# Mutating an antibody Fv against a thioredoxin family protein

The target, a thioredoxin family protein from a Gemmatimonadota bacterium: MADIELVFFCGCPHVDSARAHLREALNAAGRQDGWTEIDLDAPGVPDRVRDCPSPTVLVDGRDVEGPASGVVGRSCRMGGAPSVHTILRALEPVR

The starting Fv, numbered sequentially along each chain: VH: QVQLVQSGGGLVQPGGSLRVSCAASGFTSRYNTTDWVRQAPGKGFEWVGRSYPNTPDGTTEYAASVRGRFTISRHTSEDLLYLELNTVKTEDTAVYFCARHNYYFDDSTDDFSLDVIWGQGTMVTVSS VL: DIQMTQSPSSVSASVGDRVIITCRASQGISSDLAWYQQKPGRAPRLLIYDASTLASGVPSRFSGRGSGTEFTLTINSLQPEDFATYYCQQTNLPPYTFGGGTKVEIK

Predicted complex (target, then binder):
Amino acid sequence: MADIELVFFCGCPHVDSARAHLREALNAAGRQDGWTEIDLDAPGVPDRVRDCPSPTVLVDGRDVEGPASGVVGRSCRMGGAPSVHTILRALEPVR
Amino acid sequence: QVQLVQSGGGLVQPGGSLRVSCAASGFTSRYNTTDWVRQAPGKGFEWVGRSYPNTPDGTTEYAASVRGRFTISRHTSEDLLYLELNTVKTEDTAVYFCARHNYYFDDSTDDFSLDVIWGQGTMVTVSS
Amino acid sequence: DIQMTQSPSSVSASVGDRVIITCRASQGISSDLAWYQQKPGRAPRLLIYDASTLASGVPSRFSGRGSGTEFTLTINSLQPEDFATYYCQQTNLPPYTFGGGTKVEIK
């Protein structure tokens, strides 16, 4: 069962749409277990996600949009949250 | 073949209540996000609400114009979705549609596709 | 609430014409936009989702473009069955609002 994480900071306008997309994708995939939220502004942020832009959806530690390019430090994704389709593809077992 | 068949509706006085039903048939999955959308006569569309049937709490969302007055509920074992309209107003007069998000794997594209399956619509008329 | 402004409100066109319909969002919605076709007395039909992805069974003369706040639906070589009303819907944040519609009429 894939481990699902949402990495964000609260000032990013795309976080709520990321939650909506996640809810729909997990619903479509038949998943009831939800996702873990990681607030980049909270204490104890794991080093592995510290450089992620907001929002980032991780499935088994991998960004569903693929590796971020040119993004440094705390930033809000220009393209917004990953689509339901993108998340759903990441939840599918490798064929 | 998949389809949504709606029933209920009709004439109701302001302040009254009624229920519209949406029955799914031919679907193999019960994990489909479902919207209620309305269209006033000769007008465009207004999104009314959404249910996420696979969430533990049966998460629902509503437009501000209907929140507190309308309730989405479901009977998962019969694949039935209900919209209960309470304390209705004349501006609630519309054709009410249920619309179900059907994500499926398409072998021809080797990828997921979306179809949104709509019911036929149910007229609700709010009039004195 | 995200407001969707659709233009034009109507188009008179002939079979074979290219028709372009525009939808603007009041705030950035990424690529979270769907296009629907509706004929009188019927439920809408999904044409395009995620701004540019064609739904199954939709003819390739339909295409979608855009991201952020500005989106277009293009019908290349209008067919008799394409005379209908077209709506965009943002799928970014609830309430999932629709544009006002564009009626495509025979000239």
């Amino acid at each position: 069962m894939a481990d699902i994480e949402l990495v964000f900071f609260c000032g990013c306008p795309h976080v709520d749409s990321a939650r909506a997309h996640l809810r729909e994708a997990l619903n479509a995939a038949g998943r009831q277990d939800g996702w873990t939220e990681i607030d980049l502004d909270a204490p104890g942020v794991p080093d592995r996600v510290r450089d992620c832009p907001s929002p980032t959806v991780l499935v088994d530690g991998r960004d569903v949009e693929g590796p971020a390019s040119g993004v440094v430090g705390r930033s809000c994704r220009m393209g917004g949250a990953p689509s339901v389709h993108t998340i759903l593809r990441a939840l599918e077992p490798v064929r | 073949q998949v389809q949504l068949v709606q029933s209920g509706g009709g004439l109701v006085q302001p302040g009254g209540s009624l229920r519209v039903s949406c029955a799914a048939s031919g679907f193999t999955s019960r994990y489909n996000t479902t919207d209620w959308v309305r269209q006033a006569p000769g007008k465009g569309f207004e999104w009314v609400g959404r249910s996420y049937p696979n969430t533990p709490d049966g998460t629902t969302e509503y437009a501000a114009s209907v929140r507190g007055r309308f309730t989405i509920s479901r009977h998962t074992s019969e694949d039935l979705l209900y919209l209960e309209l309470n304390t209705v107003k004349t501006e609630d007069t519309a054709v009410y549609f249920c619309a179900r998000h059907n994500y499926y794997f398409d072998d021809s594209t080797d990828d997921f596709s979306l179809d949104v399956i709509w019911g036929q619509g149910t007229m609700v008329t709010v009039s004195s | 609430d995200i407001q969707m402004t659709q233009s034009p409100s109507s188009v008179s066109a002939s079979v074979g014409d290219r028709v372009i319909i525009t939808c603007r969002a009041s705030q950035g919605i990424s690529s979270d936009l769907a296009w629907y076709q509706q004929k009188p007395g019927r439920a809408p039909r999904l044409l395009i989702y995620d701004a540019s992805t064609l739904a199954s069974g939709v003819p390739s003369r339909f295409s979608g473009r855009g991201s952020g706040t500005e989106f277009t639906l293009t019908i290349n070589s209008l067919q008799p069955e394409d005379f209908a009303t077209y709506y965009c819907q943002q799928t970014n944040l609830p309430p999932y609002t629709f544009g006002g519609g564009t009626k495509v009429e025979i000239k």

All structures and binding changes here are computational predictions, not measurements.

## CDR-H2 and the light-chain loops

Q: I only have budget for mutants that improve binding. Does VH Y52R qualify?

A: It doesn't; predicted binding falls sharply. The CDR-H2 tyrosine rests against R23 and E24 on a target helix. Arginine forms a salt bridge with E24 but leaves R23, and the VH E61 salt bridge to R23 and VH H101 hydrogen bond to E24 disappear. The added charge may upset an existing polar network.

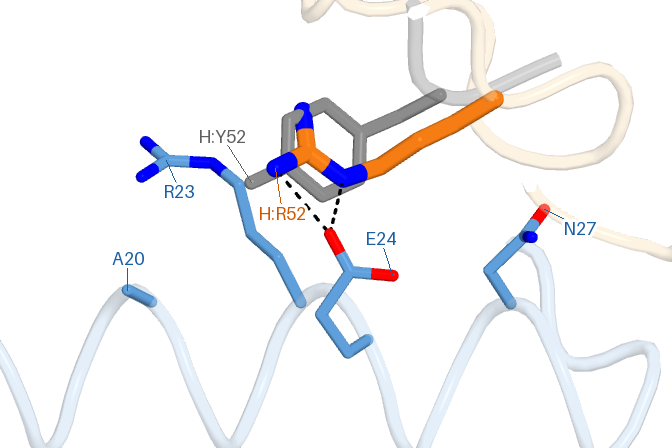
VH Y52R, old side chain gray and new orange, with target R23, E24 and N27 in blue. The close-ups each come from a single predicted structure, whose polar contacts are dashed; the discussion ignores those that don't recur across predictions.

Q: What's the verdict on VL D32H?

A: Favourable: predicted binding improves, and this mutant becomes the incumbent. The CDR-L1 aspartate hydrogen-bonds to target H21. Histidine instead lies against target H21 and S83 and hydrogen-bonds to the A81 backbone. VL T91 and N92 gain hydrogen bonds to target H21 and S17, perhaps outweighing some lost VH packing.

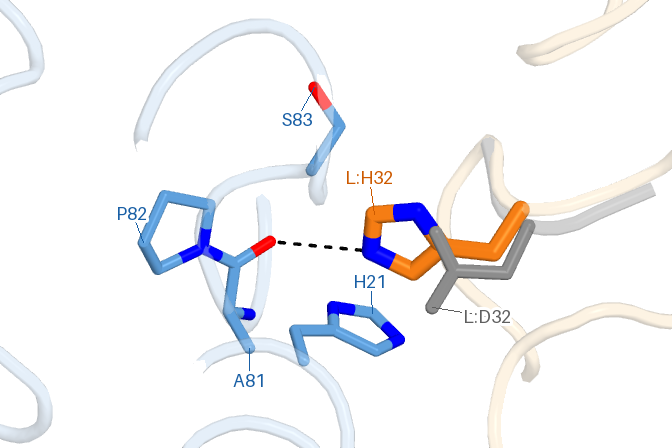
VL D32H with target H21, A81, P82 and S83.

Q: Is VL L93H an improvement or a regression over the incumbent?

A: Neither; its modelled binding is on par, so the incumbent stays. The CDR-L3 leucine sits against target D16 and S17, which histidine only grazes. Close packing here seems dispensable.

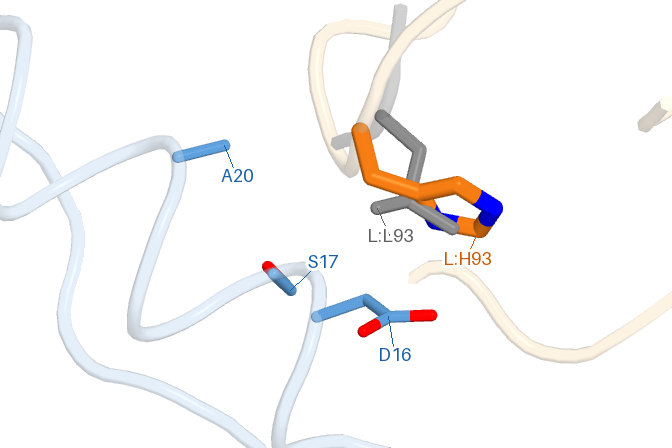
VL L93H with target D16, S17 and A20.

## CDR-H3, CDR-H2 and the CDR-L2 region

Q: So if I introduce VH F112I, does binding go down?

A: No, it is predicted to rise, making this the new incumbent. Both CDR-H3 residues contact target L88 and R89 and hydrogen-bond through their backbone to H85. Isoleucine trades contact with target E92 for packing against H85, while VL D50 gains a hydrogen bond to target S83. The smaller, branched side chain may fit this helix better.

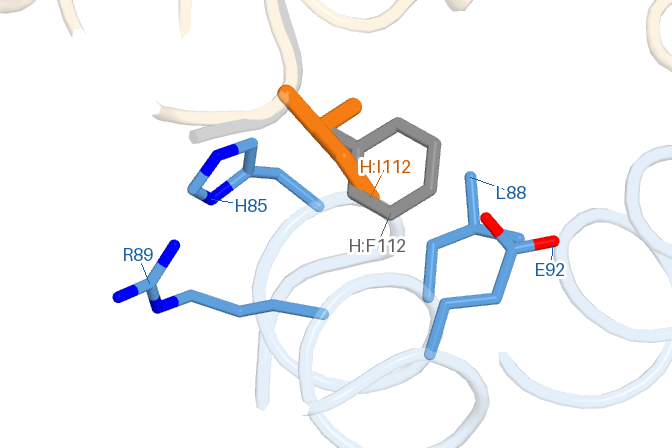
VH F112I with target H85, L88, R89 and E92.

Q: Is the interaction likely to be reinforced by VH Y52W?

A: No, the prediction is that it is undermined. Tryptophan keeps tyrosine's contacts with target R23, E24 and N27, but hydrogen bonds from VH N54 to target Q32 and VL D50 to target S83 vanish. The larger ring may shift the loop.

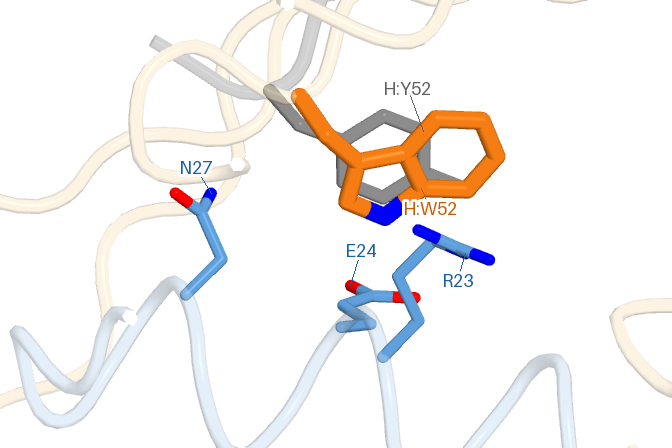
VH Y52W with target R23, E24 and N27.

Q: Could you tell me whether VH P56L is expected to keep, gain or lose binding?

A: It is expected to keep it. The CDR-H2 proline leans on Q32 in a target loop, whereas leucine finds no lasting partner. That contact apparently contributes little.

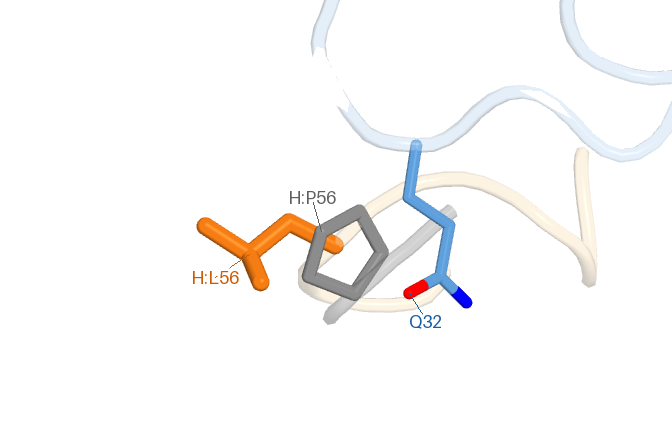
VH P56L with target Q32.

Q: My budget covers only gains in binding. Does VL Y49N qualify?

A: It doesn't; computed binding is flat. This framework tyrosine merely brushes target H85, so little is given up when asparagine makes no stable contact.

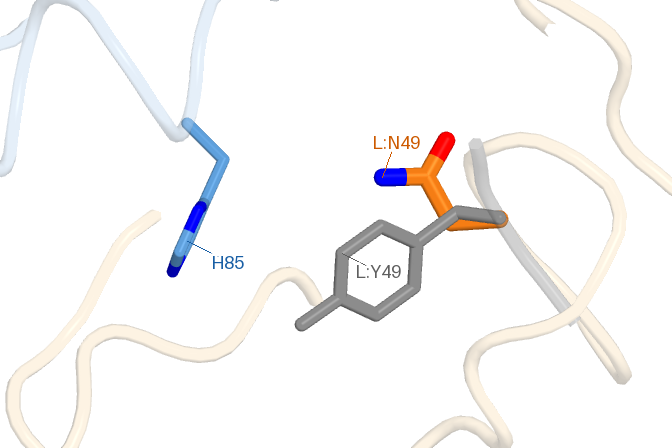
VL Y49N with target H85.

Q: What's the verdict on VH P56S?

A: Neutral; predicted binding is unchanged. Serine only skims target Q32, where proline rests against it. New contacts elsewhere, VH T33 with target N27 and VH N54 with the target G30 backbone, bring no net benefit.

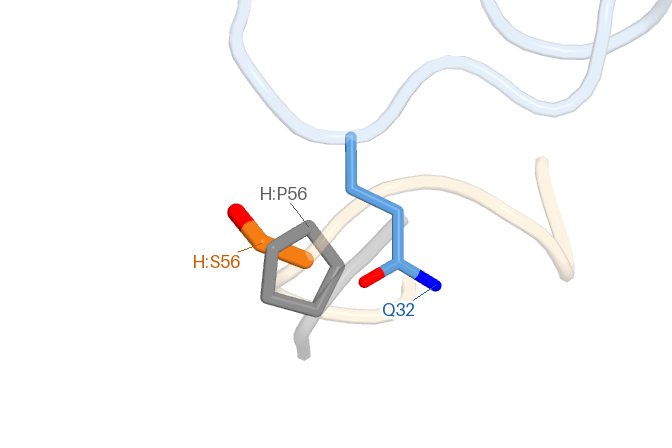
VH P56S with target Q32.

Q: Is VH Y103L an improvement or a regression over the incumbent?

A: A regression in modelled binding. The CDR-H3 tyrosine covers target V84 and L88, a hydrophobic patch on a helix. Leucine retains only L88, suggesting that it is too short to span the patch.

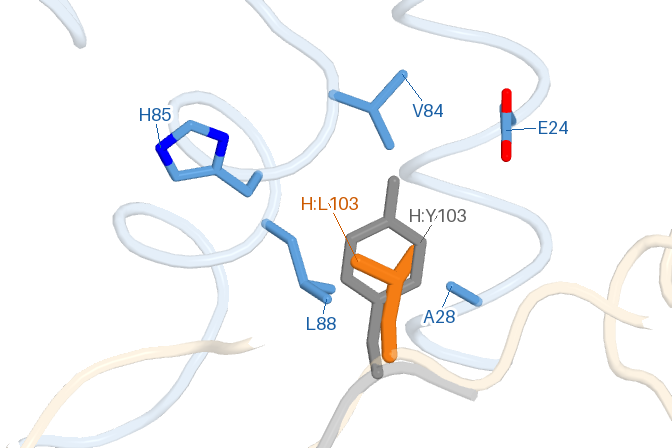
VH Y103L with target E24, A28, V84, H85 and L88.

Q: If I introduce VL D50E, does binding go down?

A: No, it is predicted to hold steady. The CDR-L2 aspartate hydrogen-bonds to target S83, while the longer glutamate simply lies against it. That bond seems optional, as other neutral mutants also lose it.

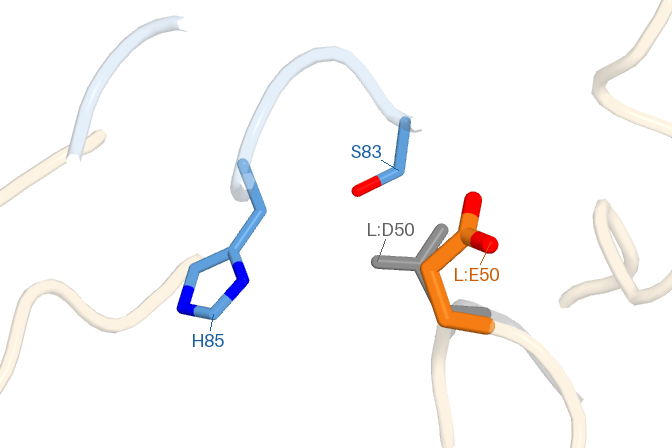
VL D50E with target S83 and H85.

Q: Is VH Y52F likely to reinforce the interaction?

A: No, it is expected to leave it as is. Phenylalanine preserves the packing against target R23, E24 and N27. Since arginine and tryptophan fare worse, the position seems to suit a six-membered aromatic ring, with or without a hydroxyl.

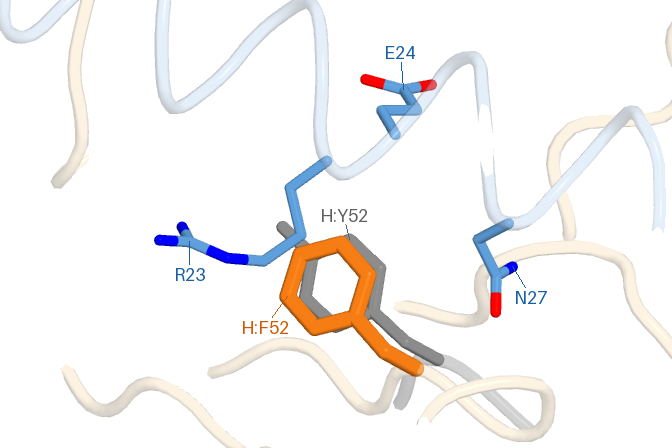
VH Y52F with target R23, E24 and N27.

Q: Should I expect VH P56Q to keep, gain or lose binding?

A: Expect it to keep binding. Glutamine gives up proline's contact with target Q32 and settles on nothing else. Like leucine and serine, it points to a tolerant position.

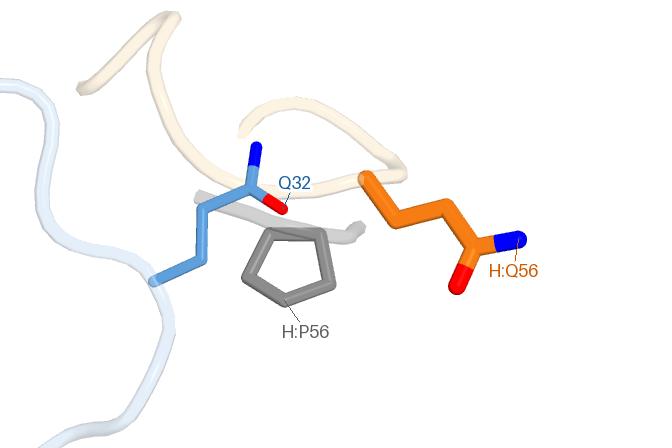
VH P56Q with target Q32.

Q: I can only afford mutants that bind better. Does VH Y103F qualify?

A: It doesn't; predicted binding is level. Phenylalanine still spans target V84 and L88 and also meets H85. Set beside the leucine result, this suggests that the ring matters more than the hydroxyl.

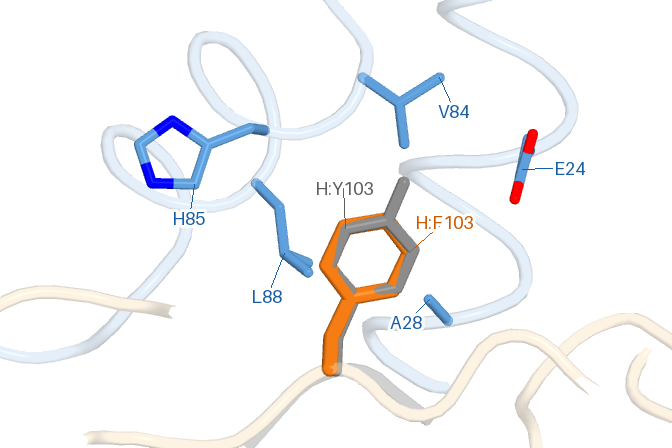
VH Y103F with target E24, A28, V84, H85 and L88.

## Along the target helix from S17 to N27

Q: What's the verdict on VH N54Y?

A: Neutral, with computed binding unchanged. Tyrosine loses this CDR-H2 asparagine's packing against target N27 and G30 and its side-chain hydrogen bond to the N27 backbone. Its own backbone still bonds to target N27 and Q32, which may explain the tolerance.

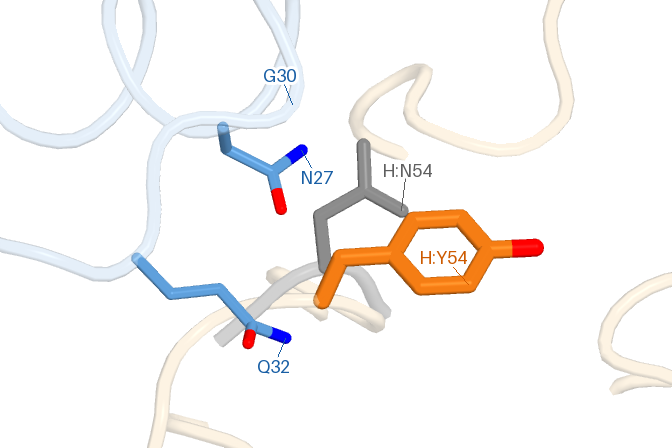
VH N54Y with target N27, G30 and Q32.

Q: Is VH P53N an improvement or a regression over the incumbent?

A: An improvement in predicted binding, and the mutation is carried forward. The CDR-H2 proline hardly reaches target N27, whereas asparagine hydrogen-bonds to it through both backbone and side chain. VH T55 also gains contact with target Q32. Proline has no hydrogen-bond donor, so asparagine is plausibly a better partner for the target's amide.

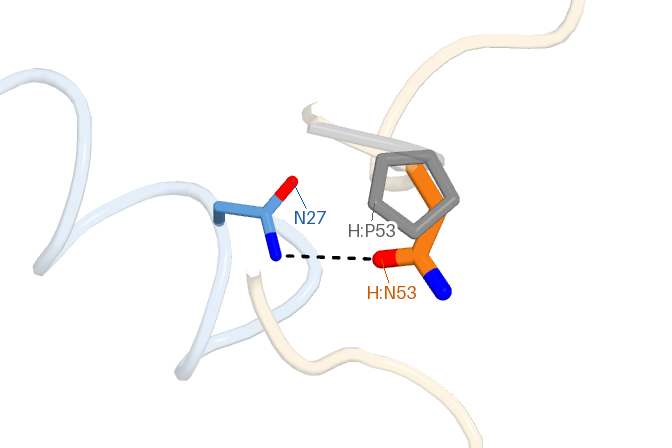
VH P53N with target N27.

Q: So if I introduce VL L93A, does binding drop?

A: No, modelled binding holds steady. Alanine reduces leucine's packing against target D16 and S17 to a faint touch on S17. As with histidine, loosening this contact seems to cost little.

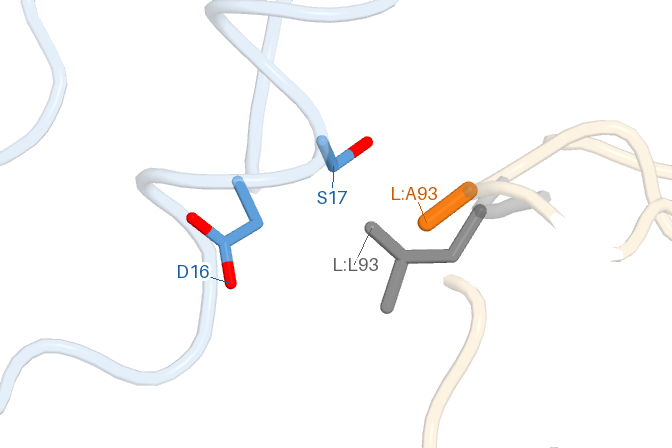
VL L93A with target D16 and S17.

Q: Is the interaction likely to be reinforced by VH Y31V?

A: No, it is predicted to stay as it is. This CDR-H1 position moves its contact from target G30 to N27, while VH N53 loses its side-chain hydrogen bond to N27. The changes may cancel, or that bond may matter little.

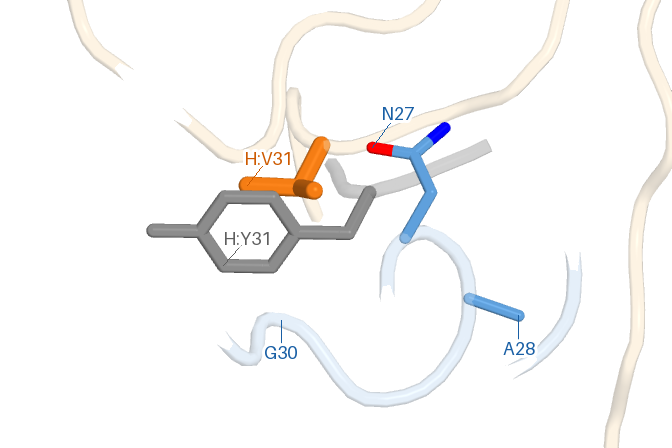
VH Y31V with target N27, A28 and G30.

Q: I would like to know whether VL H32D is expected to keep, gain or lose binding.

A: It is expected to keep it, so the incumbent retains histidine. Restoring aspartate exchanges the contacts with target H21, A81 and S83 for a hydrogen bond to H21, and the bonds gained earlier by VL T91 and N92 disappear. The contacts don't explain why reversing a helpful mutation is now neutral.

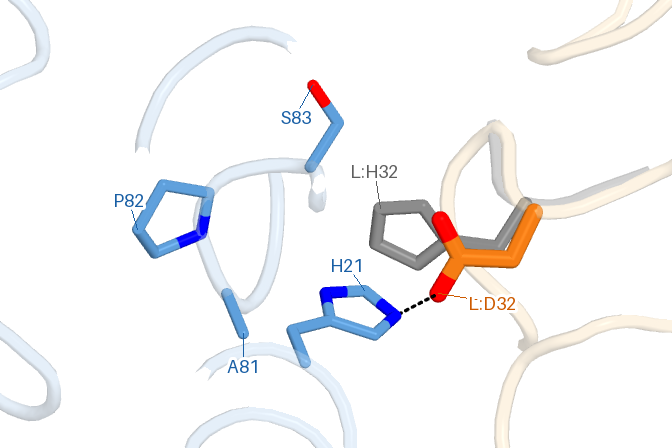
VL H32D with target H21, A81, P82 and S83.

## The interface as a whole

The best design combines VL D32H, VH F112I and VH P53N. It is predicted to bind far better than the start, with a confidently modelled interface.

Its sequence: VH: QVQLVQSGGGLVQPGGSLRVSCAASGFTSRYNTTDWVRQAPGKGFEWVGRSYNNTPDGTTEYAASVRGRFTISRHTSEDLLYLELNTVKTEDTAVYFCARHNYYFDDSTDDISLDVIWGQGTMVTVSS VL: DIQMTQSPSSVSASVGDRVIITCRASQGISSHLAWYQQKPGRAPRLLIYDASTLASGVPSRFSGRGSGTEFTLTINSLQPEDFATYYCQQTNLPPYTFGGGTKVEIK

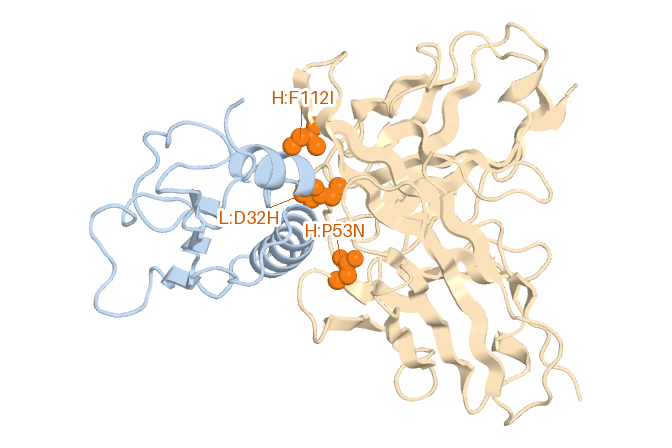
The final complex, target pale blue and binder pale orange, with side chains that differ from the start as orange spheres.

Along the target helix bearing R23, E24 and N27, the predictions favour tyrosine or phenylalanine at VH 52 and a hydrogen-bonding asparagine at VH 53. Beside them, VH R50 and E61 form salt bridges with target E24 and R23, though no mutant tests them directly.

On the target helix from V84 to R89, they favour an aromatic ring at VH 103 and a branched, hydrophobic isoleucine at VH 112. Histidine at VL 32 helps the starting design but appears dispensable in the best one. VH 31, 54 and 56 and VL 49, 50 and 93 tolerate the mutations tried without gaining from them. The predictions argue against arginine or bulky tryptophan at VH 52, and against replacing the ring at VH 103 with leucine.